# Substitutions in a minibinder against a Bacteroidota cupin

The target is a Bacteroidota protein annotated as Cupin 2, conserved barrel; the sequence may cover just one domain.

Target sequence: MNENPEIIRNKATGDSIEFIQTDEGTKGRVSEFIMTLSPNSSWAKSPKHFHPFQTETFKVISGELNLNVGKEHLILTPNHNKIIVDKFVLHSFWNDTNKEVKFIAEIYPPRDIEKGIRKTYELADKGKINKRNIPYNPFYSLILMKQFDSYFHYIPWKFQRLVFNFGARIALMFGYK

Its site is mostly loops, including P47–K48, F88–L90, N130–Y136 and F152–P156, with helices contributing P138, S141, L142, M145 and F164. A 63-residue minibinder meets it with its second helix and the loops on either side.

Starting binder: SVLNLSPEERKALFDLAVKLGIFDISLDPYDGSDSDPIDDFMEILDYMLVAFFPKEFNPDYKP

A model of the two together, with the target as the first chain:
Amino acid sequence: MNENPEIIRNKATGDSIEFIQTDEGTKGRVSEFIMTLSPNSSWAKSPKHFHPFQTETFKVISGELNLNVGKEHLILTPNHNKIIVDKFVLHSFWNDTNKEVKFIAEIYPPRDIEKGIRKTYELADKGKINKRNIPYNPFYSLILMKQFDSYFHYIPWKFQRLVFNFGARIALMFGYK
Amino acid sequence: SVLNLSPEERKALFDLAVKLGIFDISLDPYDGSDSDPIDDFMEILDYMLVAFFPKEFNPDYKP
């Protein structure tokens, strides 16, 4: 029980993650972590996306987090209750303030999310990902899209899944992992 | 946007993508999204270009 917290830092964005509950530690039930977003993060706003297989939650600890959820735009503070983003619900989040934002995220079931997070931070540590968390190598882009289970609206999501799954397999054949 | 298109050029590209079936506005799973579908299209396209053609479109690209 008395374990030191694992904290990883993203050299490309200045963001960090502290793992609270892991896929392994919960036997596949949940991944829970504190995400810290740096001030005026340059990757600030990713395109809206959804997850067919997971529920994601947001609870702000400090600062102000922008969150698109479905049709709503919310500015979350510590006074707000936890927000639950169900499967297929379109969402995005960002920090456009001059202050750090800290929030607890939960993702259940985790699937490959921890692998995607760790790969992103590994690439950042090696200088191989930009400030928007987009790799300089498209094979890693395919791997990460598969691992994050993230899909854009307006394009059939099963077609996107086919492309990302097949593309990640091709990337593995060329030695990217 | 990495393409630096005028509003007229963005609309023309969006209309073409819809005509070709690449982008299907009827597939909005939460019908009635408040975002402008041309803006959504350009955000997705920008992301895809940077992610999959980084030599050409990632301004920070390092080989």

Nothing here is measured: structures and binding effects alike are computational predictions. Each variant is built from and compared with the parent, the best design so far. Substitutions always refer to the binder.

## D28E/E43S/D60N

In silico, D28E/E43S/D60N should not alter affinity for the target. The binder's D28 and E43 only graze the target, so they have little to lose. N60 gives up a backbone hydrogen bond to target Y136, while binder P29 gains contact with target H153. The parent stays.

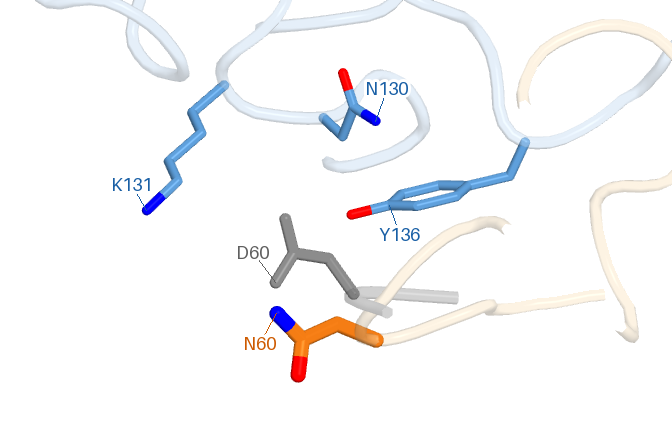
D60N near target N130, K131 and Y136, with the old side chain gray, the new one orange and target residues blue. Only one of the repeated predictions is pictured each time, with dashes for its possible hydrogen bonds; the discussion ignores those that don't recur across predictions.

## F23L/L27S/A51L

For F23L/L27S/A51L, predicted binding is steady. The smaller loop side chains withdraw from target Y154 and P156. In the helix, L51 keeps its backbone hydrogen bond to target S141 and adds contact with S141 and M145. Losses and gains may cancel, and the parent is kept.

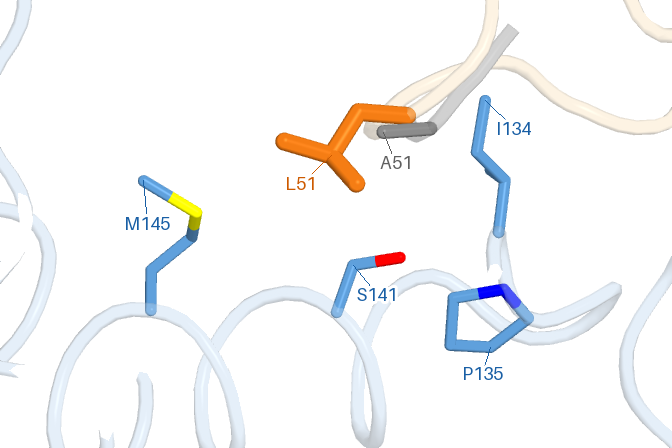
A51L beside target I134, P135, S141 and M145.

## I25A/A51D

The predicted affinity of I25A/A51D is severely compromised, and no reliable complex emerges. Alanine shortens a side chain that rested on target Y154. Aspartate brings charge near target I134 and S141, where burying it would probably be costly.

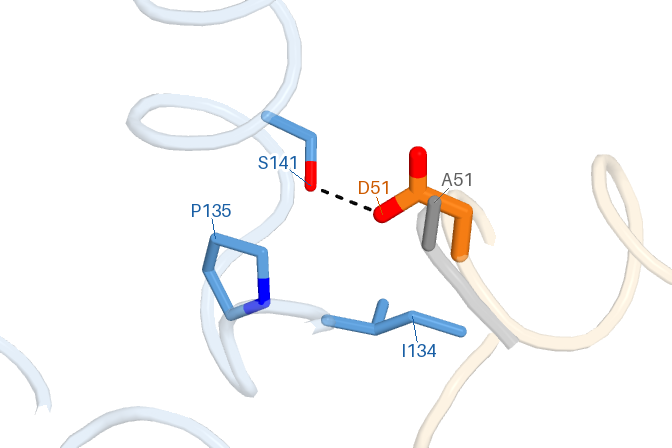
A51D beside target I134, P135 and S141.

## D40V/E43F/N58F/D60F

If D40V/E43F/N58F/D60F is made, binding is likely to be far poorer. The binder cannot be placed with confidence. Hydrophobic side chains cannot replace the hydrogen bonds from binder D40 to target H153 or from binder N58 to target N130, which may explain the drop.

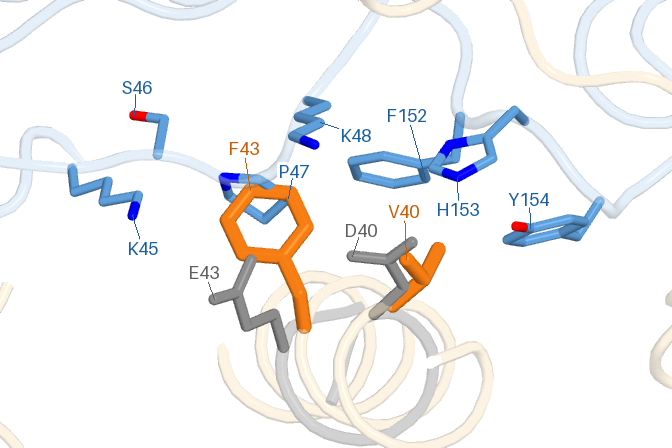
D40V/E43F laid onto the parent's pose, near target P47, K48, H153 and Y154.

## I22L/F23H/Y30F/D60F

In silico, I22L/F23H/Y30F/D60F should lower affinity sharply. F30 leaves target F88 and V89, and F60 leaves target Y136. The binder shifts, breaking the backbone hydrogen bond between its D24 and target Y154. Both flanking loops thus lose anchors, though no single substitution can be blamed.

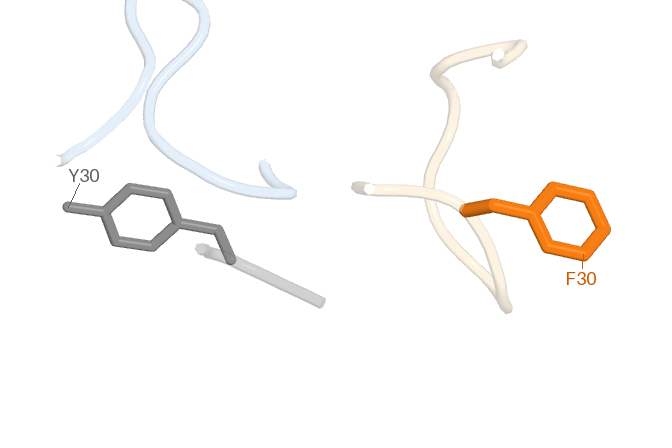
Y30F, with the old binder laid onto the new pose and no target residue close enough to draw.

## Y47F/N58D

For Y47F/N58D, computed binding is higher. F47 fills the same hydrophobic patch as the tyrosine, formed by target P47, I134, M145 and F152, and may benefit from having no hydroxyl to bury. D58 keeps the hydrogen bond to target N130 and lies more snugly against it. Either could be responsible, and this variant becomes the parent.

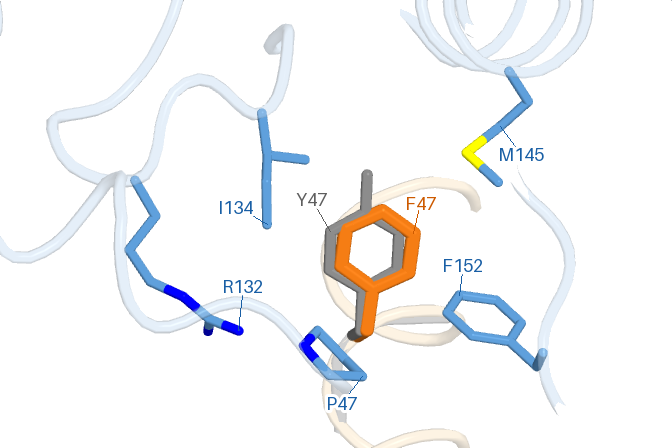
Y47F among target P47, R132, I134, M145 and F152.

## D31P/V50T/D58N

Predicted affinity is essentially unaltered by D31P/V50T/D58N. Threonine, shaped like valine, still meets target I134, N58 still bonds to target N130, and P31 loses only a glancing contact. This hints that charge at binder position 58 is dispensable. The parent stays.

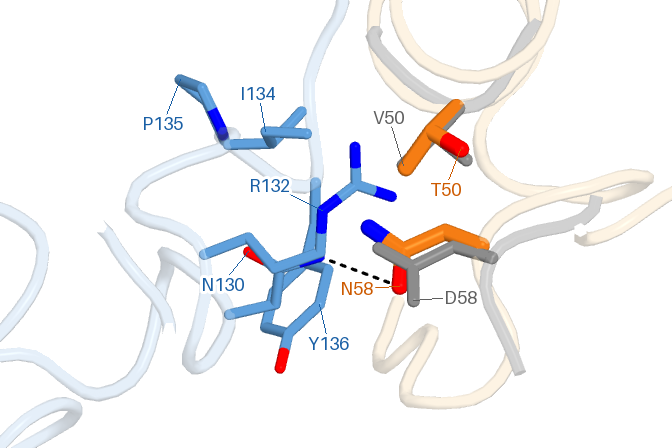
D58N/V50T near target N130, R132, I134 and Y136.

## D46L/M48N/F52R

With D46L/M48N/F52R, binding is likely to be much poorer, and no dependable complex is modelled. Leucine cannot form the salt bridge from binder D46 to target R132. Asparagine and arginine put polar groups where nonpolar side chains covered target F152 and L142. The helix's chemistry probably no longer matches the surface opposite.

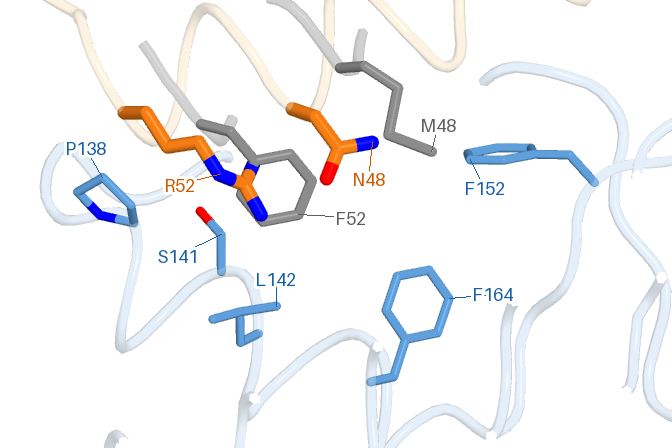
F52R/M48N laid onto the parent's pose, near target S141, L142, F152 and F164.

## V18I/D34G/M48F

In silico, V18I/D34G/M48F should raise affinity. F48 replaces flexible methionine with an aromatic ring against target F152. Glycine may let the loop bend more freely, and its neighbour S33 gains a backbone hydrogen bond to target K48. I18 makes no lasting contact. All three pass together into the new parent.

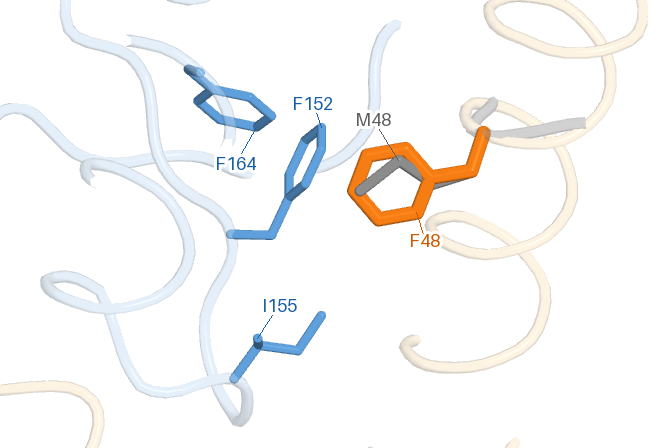
M48F beside target F152, I155 and F164.

## L27F/S33D/G34D/S35G

For L27F/S33D/G34D/S35G, modelled binding is lower. The hydrogen bonds from binder S33 and S35 to target K48 disappear, and the added aspartates form no salt bridge in their place. F27 trades target Y154 for W157, while binder P29 comes away from target L90 and H153.

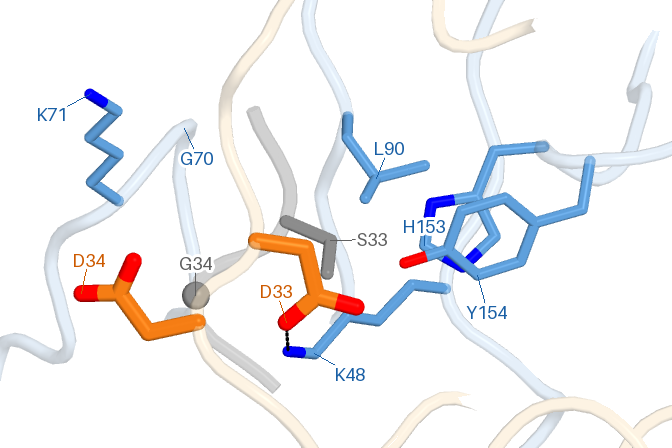
S33D/G34D near target K48, G70, K71, L90 and H153.

## I44D/F47E

Predicted affinity is badly compromised by I44D/F47E, with no trustworthy binding geometry. Both original side chains lay against target F152, and binder F47 also reached target P47, I134 and M145. Carboxylates here would likely have to shed water with little in return.

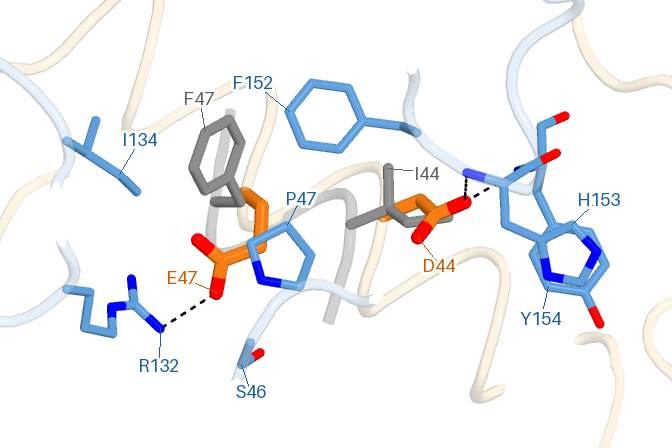
F47E/I44D near target P47, I134, F152 and H153.

## I44T/V50L/P54A/D58N

If I44T/V50L/P54A/D58N is made, binding is likely to be far poorer. T44 still meets target F152, but A54 loses target P138 and N58 no longer bonds to target N130. The longer L50 reaches target R132, whose salt bridge to binder D46 disappears, perhaps through crowding. D58N was tolerated earlier, so it is unlikely to be the sole cause.

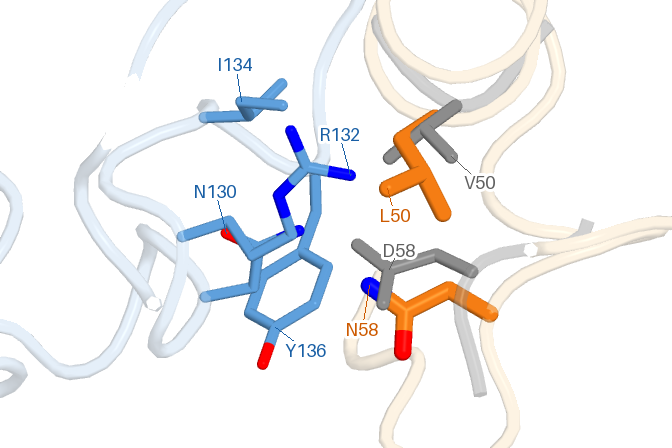
V50L/D58N near target N130, R132, I134 and Y136.

## Y30W/D31Q/S35A

In silico, Y30W/D31Q/S35A should lower affinity. The bulkier W30 moves from target F88 to G70, V89 and H153, and binder P29 loses its contacts with target L90 and H153. A35 lacks the hydroxyl for bonding to target K48, and binder S33 lets go of that lysine too.

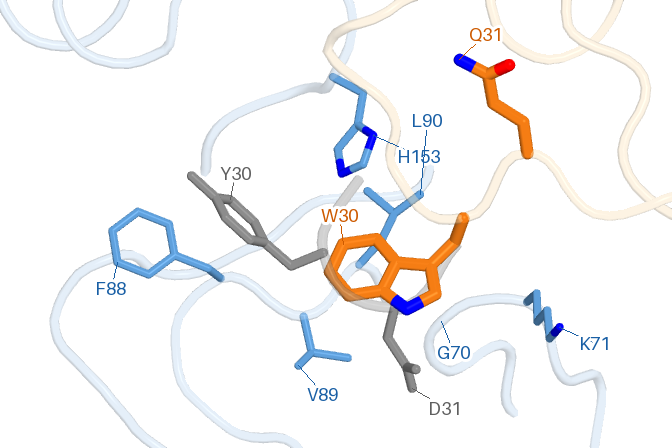
Y30W/D31Q near target G70, F88, V89 and H153, with the old binder laid onto the new pose.

## D40F/I44V/D46E/P54T

For D40F/I44V/D46E/P54T, predicted binding is much lower, and the binder's placement is uncertain. F40 cannot keep the hydrogen bond to target H153, and V44 offers less surface to target F152. E46 retains its charge but changes its reach toward target R132, while T54 replaces the ring that lay on target Y136 and P138. Any of these could contribute.

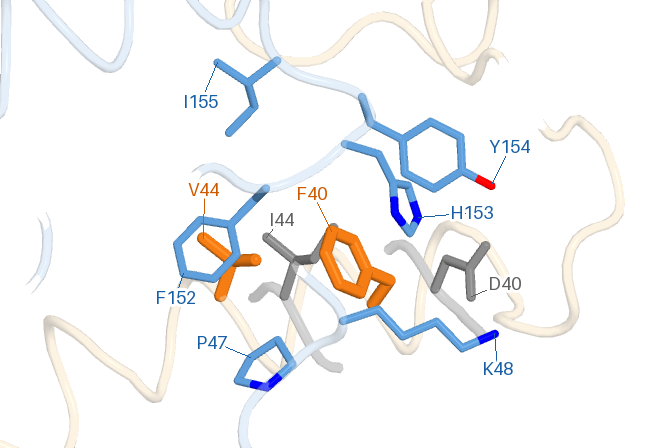
D40F/I44V near target P47, K48, F152, H153 and Y154.

## L27M/Y30I/G34Q

Computed affinity is compromised by L27M/Y30I/G34Q. M27 preserves leucine's contacts with target Y154 and P156, and Q34 gains contact with target K71, but I30 no longer reaches target F88. Losing the aromatic ring is a plausible cause, as is losing glycine's flexibility.

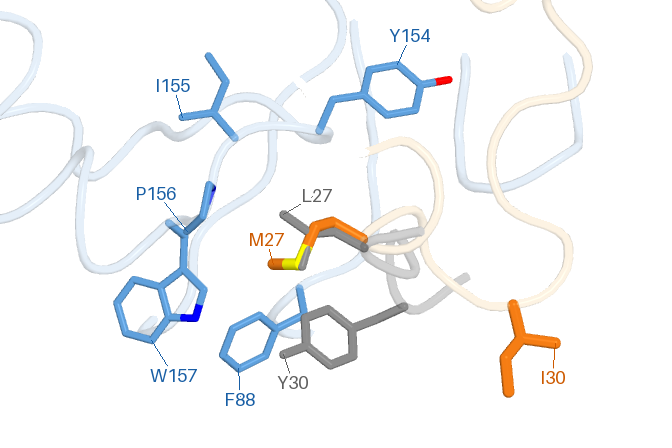
L27M/Y30I near target F88, Y154, I155 and P156.

## I22Y/F23D/G34D/F48M

With I22Y/F23D/G34D/F48M, binding is likely to be poorer. D23 abandons the nonpolar contact with target Y154 and I155, the binder shifts, and its D24 loses the backbone bond to Y154. M48 still meets target F152. Positions 34 and 48 both revert here, but the other changes obscure what that costs.

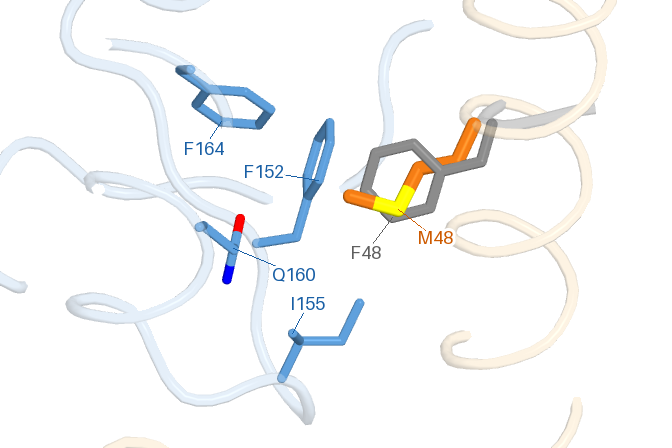
F48M beside target F152, I155, Q160 and F164.

## I22L/F23W/L27R/F48Y

In silico, I22L/F23W/L27R/F48Y should lower affinity. W23 and Y48 retain the contacts of the rings they replace, whereas R27 leaves target Y154 and P156. That loss may matter, although serine at position 27 was tolerated alongside other changes. The hydroxyl of Y48 may also suit its nonpolar surroundings poorly.

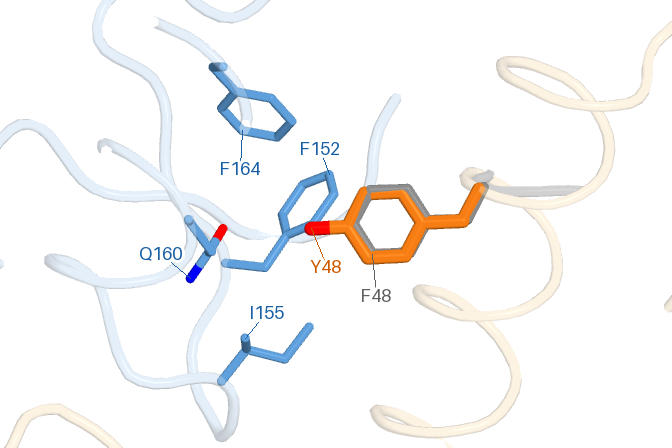
F48Y beside target F152, I155, Q160 and F164.

## S35Y/D40G/D60Y/Y61F

For S35Y/D40G/D60Y/Y61F, modelled binding is lower. Y35 leans on target K48 without serine's hydrogen bond. G40 loses the bond to target H153 and may loosen the helix, whose D46 also loses its salt bridge to target R132. Y60 and F61 maintain contact with target Y136, so the lost polar interactions seem the likelier cause.

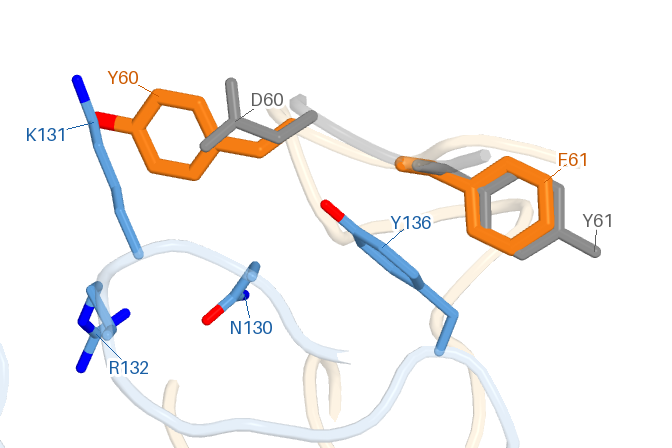
D60Y/Y61F near target N130, K131, R132 and Y136.

## N4D/D31K/I38V/M42I

Predicted affinity is improved by N4D/D31K/I38V/M42I. K31 only skims target G70, K71 and V89, as the aspartate did, and the other three positions make no persistent contact before or after. The contacts do not explain the gain, which might come from the binder's own fold or charge. All four are carried forward.

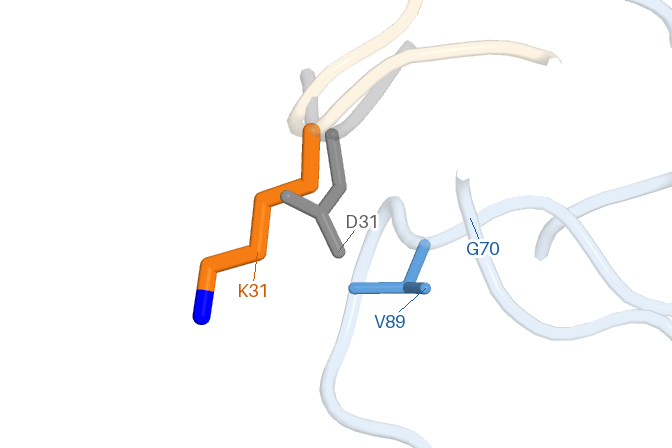
D31K near target G70 and V89.

## What the target asks of a binder

The best design combines Y47F/N58D, V18I/D34G/M48F and N4D/D31K/I38V/M42I. Its interface is modelled with confidence, and it is predicted to bind far better than the starting design.

Final binder: SVLDLSPEERKALFDLAIKLGIFDISLDPYKGSGSDPVDDFIEILDFFLVAFFPKEFDPDYKP

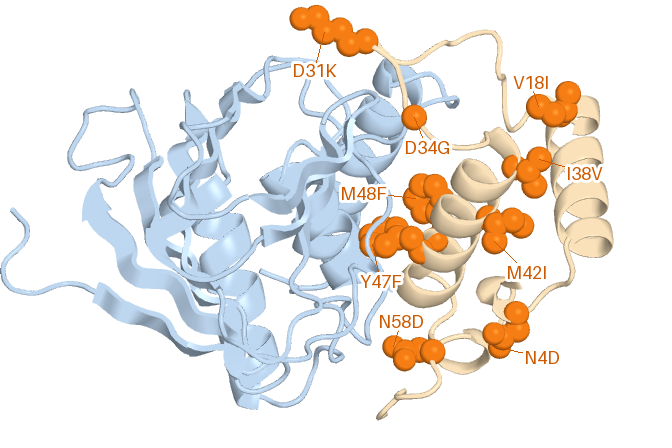
The whole final complex, with the target pale blue, the binder pale orange and side chains that differ from the start as orange spheres.

Since substitutions came in groups, each positional preference is an inference. The predictions favor a hydrophobic face on the binder's second helix: I44, F47 and F48 around target F152, a compact side chain at 50 on target I134, and F52 on target L142. Variants that put charge at 44, 47, 51 or 52 all fare much worse.

Around that face, they favor polar partners: binder D40 for target H153, D46 for target R132, aspartate or asparagine at 58 for target N130, and S33 and S35 for target K48, with glycine between the serines.

In the binder's loops, they favor nonpolar side chains at 23, 25, 27 and 29 around target Y154, supporting the backbone bond from binder D24. They also favor tyrosine at 30 against target F88 and V89, and binder P54 and Y61 against target Y136. The changes to avoid are charge on the hydrophobic patches and substitutions that strip away the surrounding hydrogen bonds and salt bridge.